# Nanobody variants against a Macrococcus phage head-tail adapter protein

The target is the phage head-tail adapter protein from Macrococcus.

Target sequence: MDKDRATFYKSVSAYDPKQSKTVTQLSEIATYPCMVTGLSNKRQLETFGNLTSADAVIRLINKDITGATHVLINSKKYRVAKISDYQTDQVVYIKEVQSW

Starting nanobody, numbered sequentially along the chain: EVQLLESGGGLVQPGGSLRLSCAASGFTLEYHPLSWVRQAPGKGPEWVSGIYSYLGTTYYARSVKGRFTISRDNSKNTLYLQMNSLRAEDTAVYYCARTRLIILNGPRSYEVTYRGQGTLVTVSS

This is the structural model for those sequences.
């Protein structure tokens, strides 16, 4: 059941001549319907070896999220911790952050 | 196969109105940010308007704000550009594009991933 929506972004570094420095930009890839679930302590430890790398999992069916580094769900900001590709599905591990 | 097909261009007098359409196939239009980009004769491409994926927040170049309205009909998988109060400087080939919009430096930065062949709009007396 895909009751949530996730917007995926790719992080890009670009030189800004007006600021005379390199800045980080986020390039919107797409917004997809998705299923978001929590992570058990067991799954977190099996996947990351710790309990701090990810808070939740997004499941997608055959979606293009190549290069995704950031995700927005219901106004909450996340960084991508890991993407696991299966035959037709992607599992995206995400960690909530306060700002990008 | 991703395809974008523009229509609705033509000759119109200054002050007139015109509505452009863009039929999308090969992808779900609602999932991706979309833009209208125009290219006047002898000029480089100019971004005109964009619409974000899903929520459909809209953005406009200063030169068209208040005169042009971007919209989409998800049930028809079609993007529109309503152009009112047209001026001679609006003369250009208008392209429908699937784009990646830059959010940290505002919506005016874009990268085109797919575009159509364009439709010509001529504003002349």
């Amino acid at each position: 059941m895909d009751k949530d929506r996730a917007t995926f972004y790719k992080s890009v570094s670009a030189y800004d001549p007006k600021q005379s420095k390199t800045v980080t930009q986020l390039s919107e890839i797409a917004t997809y319907p998705c299923m978001v679930t929590g992570l058990s302590n067991k799954r977190q430890l099996e996947t990351f070896g710790n309990l701090t790398s990810a808070d939740a999992v997004i499941r997608l069916i055959n979606k293009d999220i190549t290069g995704a580094t950031h995700v927005l769900i219901n106004s909450k900001k996340y960084r991508v911790a890991k993407i696991s590709d299966y035959q037709t599905d992607q599992v995206v591990y995400i960690k909530e952050v306060q700002s990008w | 196969e991703v395809q974008l097909l523009e229509s609705g261009g033509g000759l119109v007098q200054p002050g007139g109105s015109l509505r452009l359409s863009c039929a999308a196939s090969g992808f779900t239009l609602e999932y991706h940010p979309l833009s209208w980009v125009r290219q006047a004769p002898g000029k480089g491409p100019e971004w005109v308007s964009g619409i974000y994926s899903y929520l459909g927040t809209t953005y406009y170049a200063r030169s068209v704000k208040g005169r042009f309205t971007i919209s989409r009909d998800n049930s028809k998988n079609t993007l529109y550009l309503q152009m009112n109060s047209l001026r001679a400087e609006d003369t250009a080939v208008y392209y429908c594009a699937r784009t990646r919009l830059i959010i940290l430096n505002g919506p005016r930065s874009y990268e085109v991933t797919y575009r159509g062949q364009g439709t010509l709009v001529t504003v002349s007396s």

All structures and binding effects described here, however plausible, are computed rather than measured.

## Round 1

The starting nanobody, the first template, receives three mutations: Y to G at position 31, P to L at position 33 and R to K at position 100. The calculation disfavors the combination.

In the template's CDR1, Y31 forms a backbone-to-backbone hydrogen bond with target T31 and rests against target Y32 and P33, while binder P33 meets target E28. R100, in CDR3, lies near the like-charged target K10. The variant cannot be placed reliably on the target, and no single mutation can be blamed.

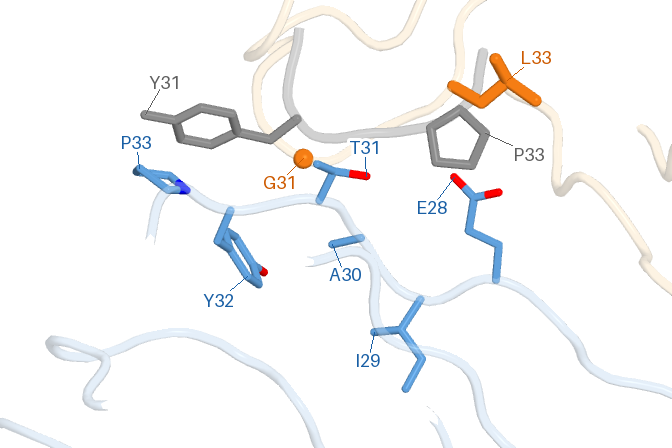
Y to G at position 31 and P to L at position 33 near target E28 and T31 to P33, with old side chains gray, new ones orange and target residues blue. The close-ups each come from a single predicted structure, whose polar contacts are dashed; a bond that most other predictions lack is treated as absent in the text.

## Round 2

On its own, Y to D at position 31 is predicted to be damaging. A short, charged side chain replaces the ring that covers target Y32 and P33, and no dependable binding mode emerges. Aspartate could in principle make the same backbone hydrogen bond, so the side chain is the likelier cause.

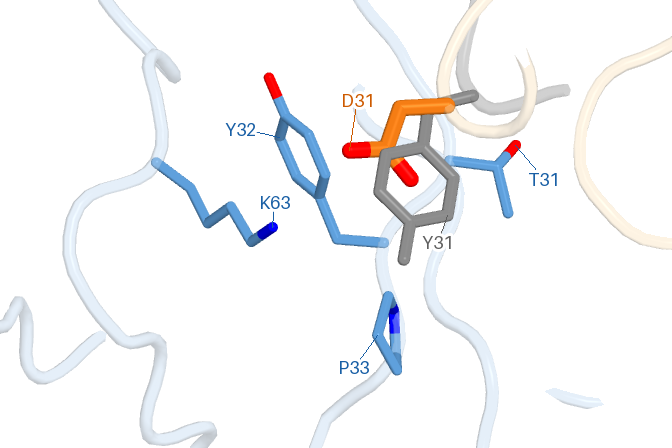
Y to D at position 31, with target T31, Y32, P33 and K63.

## Round 3

The mutation Y to L at position 31 is disfavored by the calculation. Leucine is nonpolar, yet the variant's placement is uncertain. Hydrophobicity alone appears insufficient against target Y32 and P33, whose rings may pair better with a flat aromatic face.

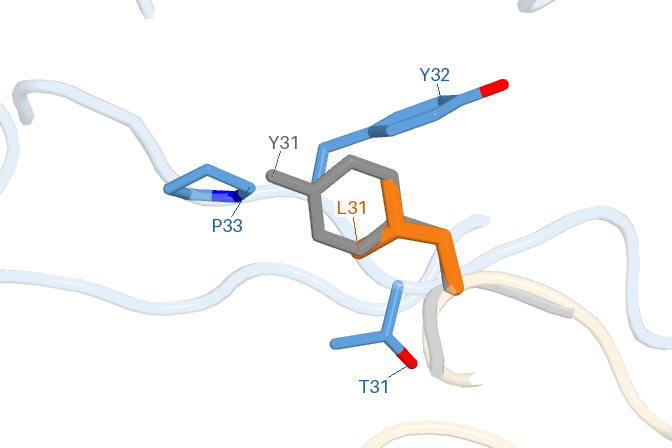
Y to L at position 31, overlaid on the template's pose beside target T31, Y32 and P33.

## Round 4

In CDR3, R to Y at position 108 is predicted to be neutral, and the template is kept. Neither residue makes a lasting contact with the target. A salt bridge appears between binder R100 and target D64, without an evident overall benefit.

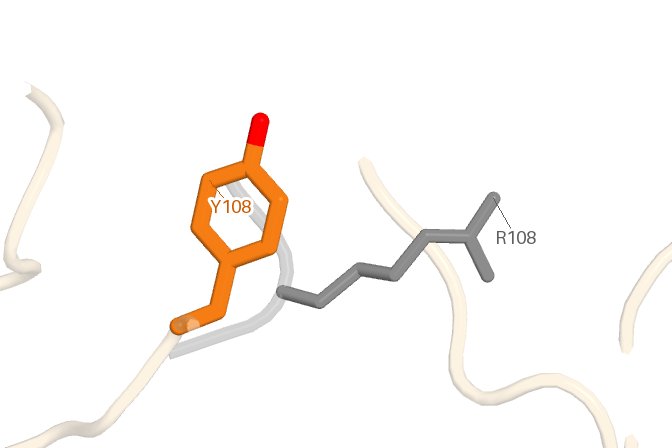
R to Y at position 108, with no target residue near enough to show.

## Round 5

This round combines Y to D at position 31, Y to F at position 54 and L to F at position 104. Together they are predicted to be damaging.

In the template, Y54 of CDR2 lies against target R5 and T31, and L104 of CDR3 against target Q25 and L26. The variant has no well-defined pose. Aspartate at position 31 is disfavored alone and could account for this, leaving the two phenylalanines unjudged.

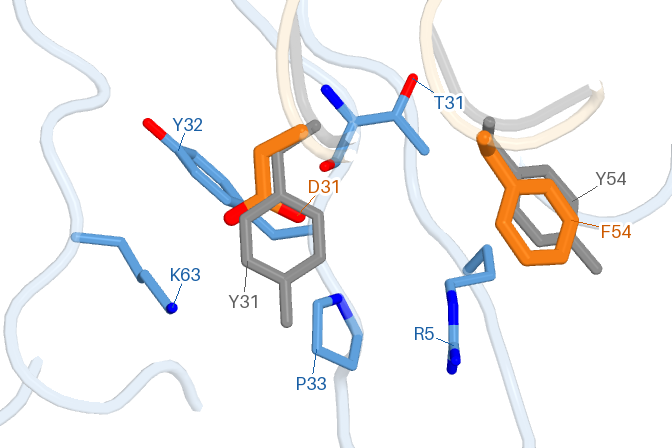
Y to D at position 31 and Y to F at position 54, with target R5, T31, Y32 and P33.

## Round 6

The calculation disfavors Y to M at position 31. Even a flexible nonpolar side chain yields no reliable complex. Taken with aspartate and leucine, this suggests that the surface formed by target Y32 and P33 suits tyrosine's broad ring.

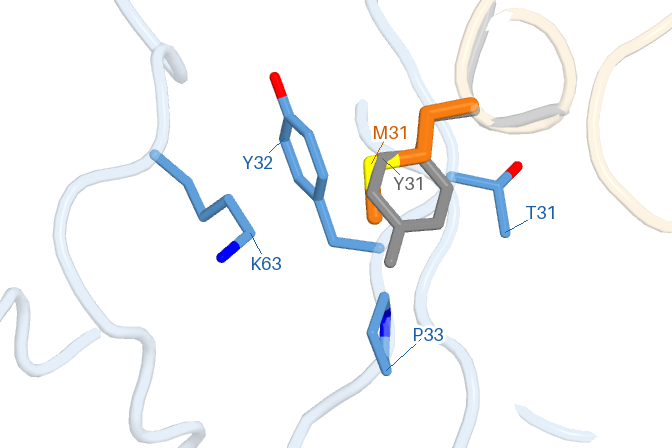
Y to M at position 31, overlaid on the template's pose near target T31, Y32, P33 and K63.

## Round 7

In CDR1, H to Y at position 32 is predicted to be advantageous, and the variant becomes the template.

Histidine only grazes target I29, A30 and Y32. Tyrosine settles against target A30 and Y32 and hydrogen bonds to the latter. Its greater reach probably closes a gap, outweighing the lost contact between binder L104 and target Q25.

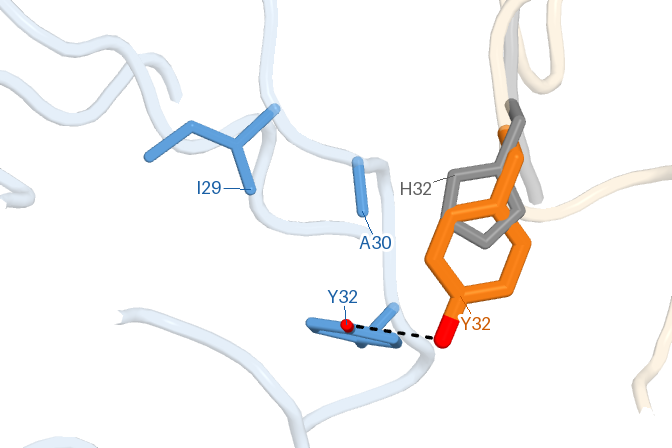
H to Y at position 32, with target I29, A30 and Y32.

## Round 8

The mutations are Y to I at position 32, R to Q at position 100 and L to M at position 101. This set is strongly disfavored by the calculation.

Isoleucine lacks the ring and hydroxyl with which binder Y32 engages target A30 and Y32. Glutamine removes a positive charge near target K10, and methionine replaces a leucine that here only skims target L26 to E28. The variant's pose is unresolved; losing the tyrosine is a plausible cause, but is not isolated.

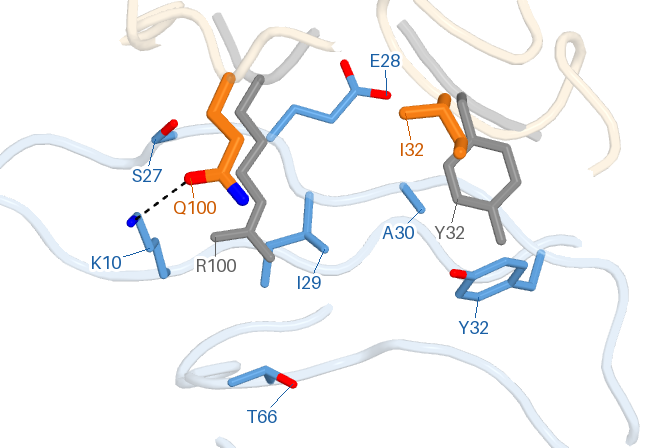
R to Q at position 100 and Y to I at position 32, with target K10, I29, A30 and Y32.

## Round 9

Y to D at position 54 is predicted to be tolerated, leaving the template unchanged. Tyrosine's packing against target R5 and T31 gives way to marginal contacts with target T7, E28 and T31, while binder L104 regains target Q25. Either the ring contributes little or the restored contact compensates.

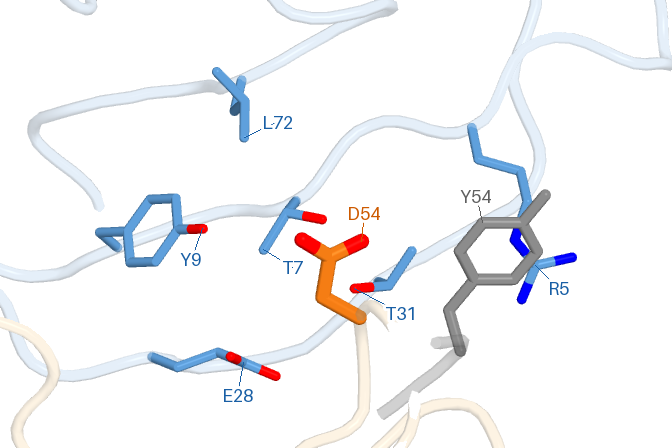
Y to D at position 54, with target R5, T7, E28 and T31.

## Round 10

The calculation strongly favors I to P at position 102, which is carried forward.

Isoleucine sits against target V12 and S27, whereas proline just brushes target Q25 to S27, so local contacts do not explain the gain. Elsewhere, binder P33 and R100 both acquire contact with target I29. Proline restricts the backbone and may hold CDR3 in a shape that seats the nanobody better.

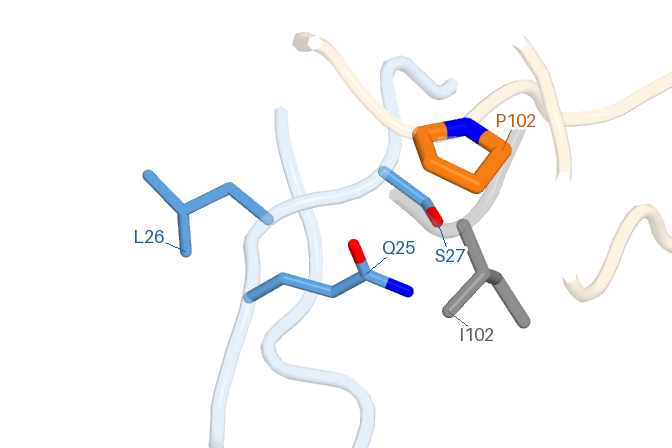
I to P at position 102 near target Q25, L26 and S27, with the old binder overlaid on the new pose.

## Round 11

Three mutations enter together: L to M at position 34, R to Y at position 100 and I to P at position 103. The variant is predicted to be advantageous and takes over as the template.

At position 100, tyrosine keeps the contact with target I29, trades a salt bridge to target D64 for a hydrogen bond, and gives up a bond to the target T66 backbone. It also lies against target K10, where arginine presumably meets repulsion.

Binder P103 touches target Q25 but loses isoleucine's packing with target Y9 and L26 and its backbone bond to L26. Further along the loop, P107 gains target A14, Y15 and D16. Position 34 has no persistent contact before or after. Charge relief and a reshaped loop may both help, but their shares cannot be separated.

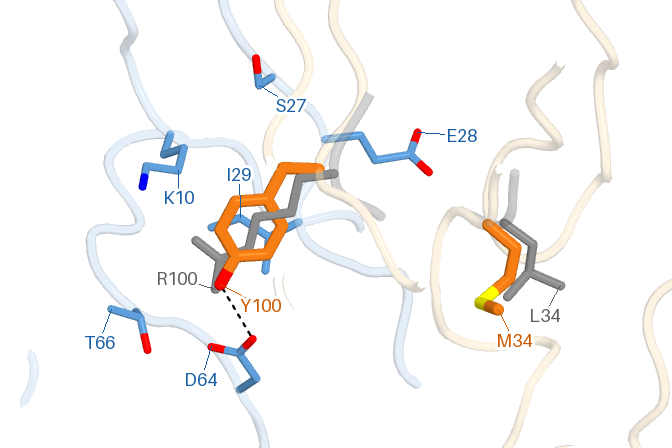
R to Y at position 100 and L to M at position 34, with target K10, I29, D64 and T66.

## Round 12

Y to F at position 32, T to A at position 99 and Y to W at position 100 are jointly predicted to be very damaging.

Lacking a hydroxyl, binder F32 keeps target A30 but loses target Y32. A99 drops a faint contact with target E28. W100 leaves target K10, I29 and D64, making only a backbone hydrogen bond to target S27. Binder L101, P103 and P107 also lose contacts, which suggests that CDR3 shifts, perhaps to accommodate the larger ring.

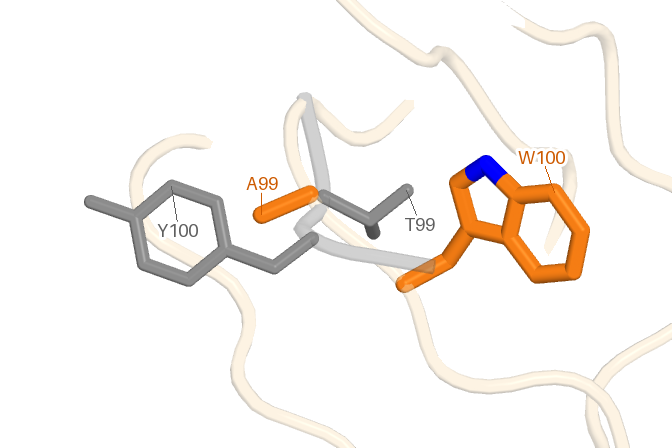
Y to W at position 100 and T to A at position 99, with the old binder overlaid on the new pose and no target residue near enough to show.

## Round 13

The calculation is indifferent to S to G at position 109, so serine stays. Its glancing contacts with target A14, Q25 and S27 disappear with glycine and apparently matter little.

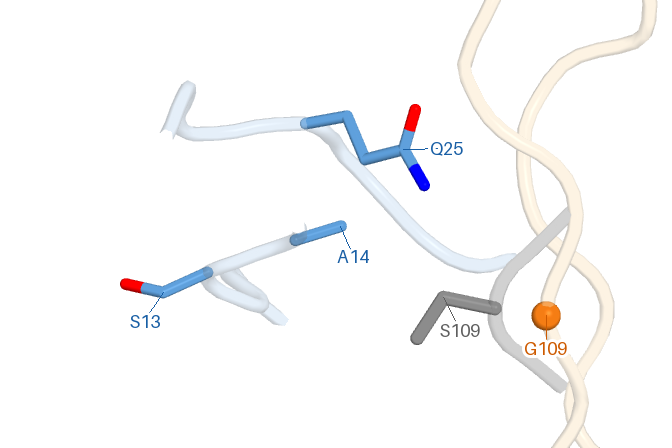
S to G at position 109, with target S13, A14 and Q25.

## Round 14

CDR3 receives Y to F at position 100, L to V at position 101 and P to N at position 107. The calculation heavily disfavors the result.

F100 still meets target K10 and I29 but has no hydroxyl for target D64. V101 loses the backbone pairing with target E28, and binder Y52 also parts from that residue. N107 retains none of proline's contacts with target A14 to D16, V23 and Q25. Any of these losses may contribute.

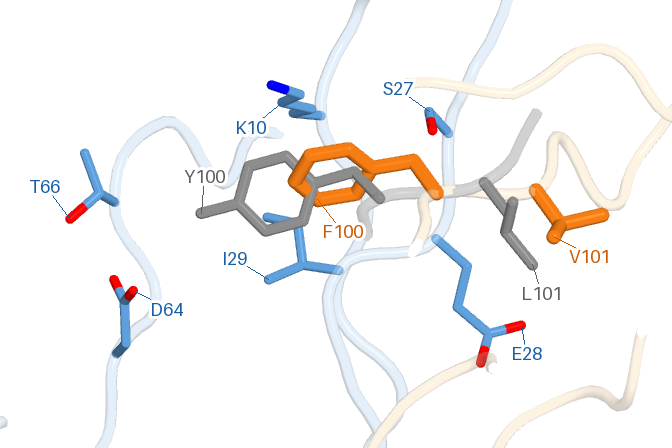
Y to F at position 100 and L to V at position 101, with target K10, E28, I29 and D64.

## Round 15

This variant carries S to R at position 53, Y to Q at position 54 and R to Y at position 98. It is strongly disfavored by the calculation.

In the template, S53 fits against target A30 and T31 and hydrogen bonds to target E28 and T31. Binder Y54 covers target R5 and T31, and R98 forms a salt bridge with target D64. No trustworthy pose remains. Since position 54 tolerates aspartate in an earlier template, crowding at 53 or the missing charge at 98 seems the likelier cause.

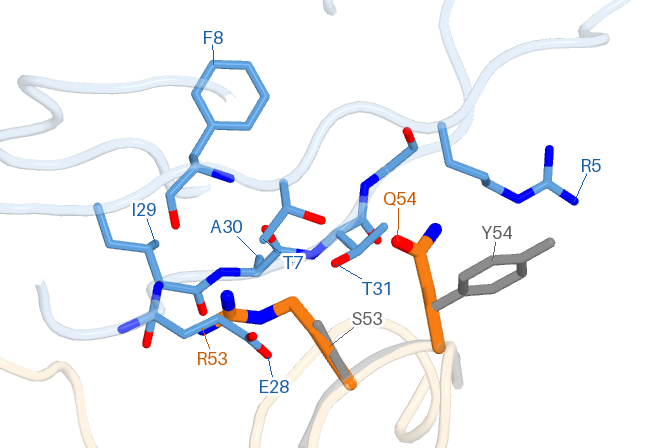
S to R at position 53 and Y to Q at position 54, overlaid on the template's pose near target R5, E28, A30 and T31.

## Round 16

Combining Y to A at position 52, S to I at position 53 and Y to N at position 100 is predicted to be severely damaging.

The mutations remove a ring from beside target E28, a hydroxyl from between target E28 and T31, and another ring from target K10 and I29. Isoleucine may also be too bulky for serine's site. With no credible complex to inspect, the individual effects are unknown.

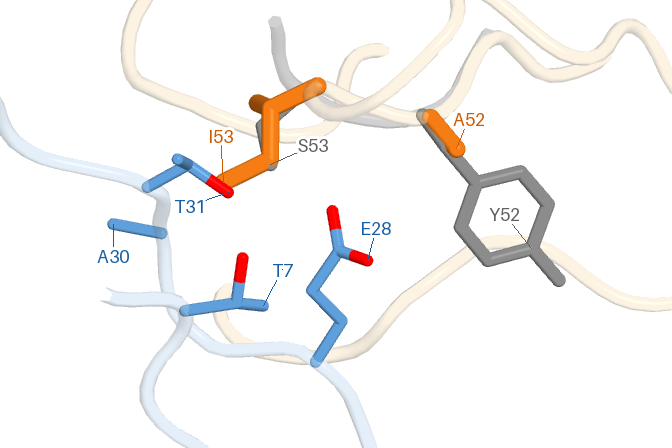
S to I at position 53 and Y to A at position 52, overlaid on the template's pose near target T7, E28, A30 and T31.

## Round 17

Made alone, P to N at position 107 is disfavored by the calculation. Asparagine preserves the backbone hydrogen bond to target Q25 and the contact with target D16, but no longer packs with target A14, Y15, V23 or Q25. Proline's rigid, nonpolar ring probably fits this patch better. The penalty is smaller than in round 14, implying that the other mutations there add to it.

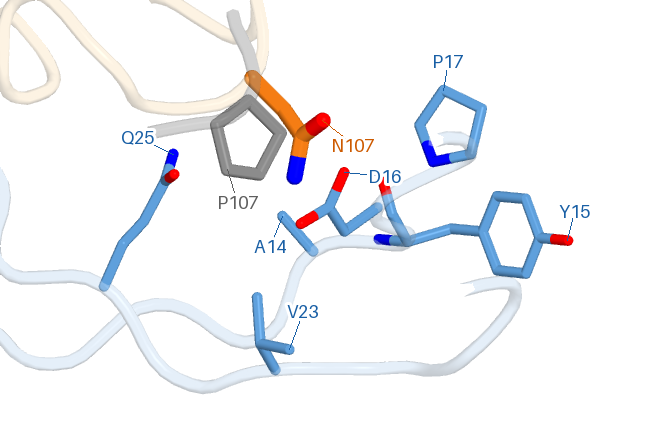
P to N at position 107, with target A14, Y15, D16, V23 and Q25.

## Round 18

Y to D at position 100 is predicted to be highly damaging. Tyrosine spans target K10 and I29 and hydrogen bonds to target D64, whereas the aspartate variant finds no settled pose. Although aspartate could attract K10, lost packing and repulsion from D64 probably outweigh this.

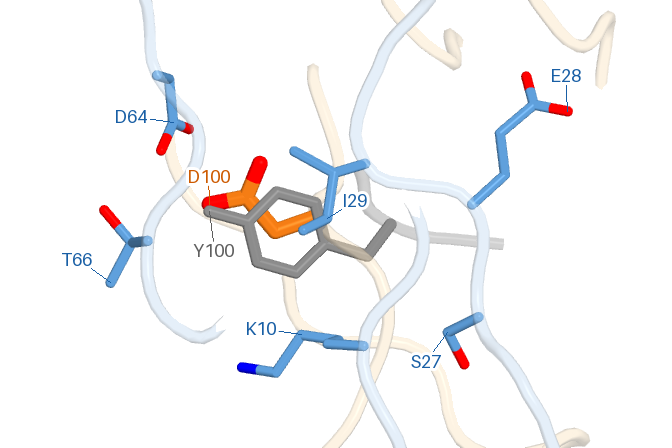
Y to D at position 100, overlaid on the template's pose near target K10, I29, D64 and T66.

## The best design and what the target wants

The round 11 variant ranks best, with predicted binding far better than that of the start. It carries H to Y at position 32, L to M at position 34, R to Y at position 100, and I to P at positions 102 and 103.

Final sequence: EVQLLESGGGLVQPGGSLRLSCAASGFTLEYYPMSWVRQAPGKGPEWVSGIYSYLGTTYYARSVKGRFTISRDNSKNTLYLQMNSLRAEDTAVYYCARTYLPPLNGPRSYEVTYRGQGTLVTVSS

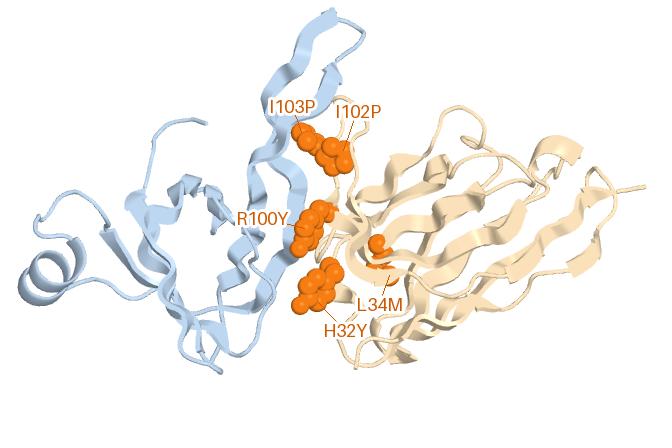
The final complex, with the target pale blue, the binder pale orange and side chains that differ from the start as orange spheres.

The predictions favor a binder that follows the target strand from Q25 to P33, with backbone hydrogen bonds from binder positions 31 and 101. They prefer tyrosine at position 31 for ring packing, and at 32 and 100 for packing combined with a hydrogen bond. Proline is preferred at 102, probably for loop shape, and at 107, against the patch around target Y15 and V23.

A small hydrogen-bonding residue at 53, an aromatic at 52 and a positive charge at 98 also appear useful, though they are changed only in combinations. The same limit applies to M34 and P103, and the modelled salt bridge from binder E111 to target K10 is untested. Positions 54, 108 and 109 each tolerate the lone substitution tried.

The predictions argue against aliphatic or acidic residues at 31, aspartate at 100 and asparagine at 107. Less certainly, they also argue against bulk at 53 and against removing the hydroxyls at 32 and 100.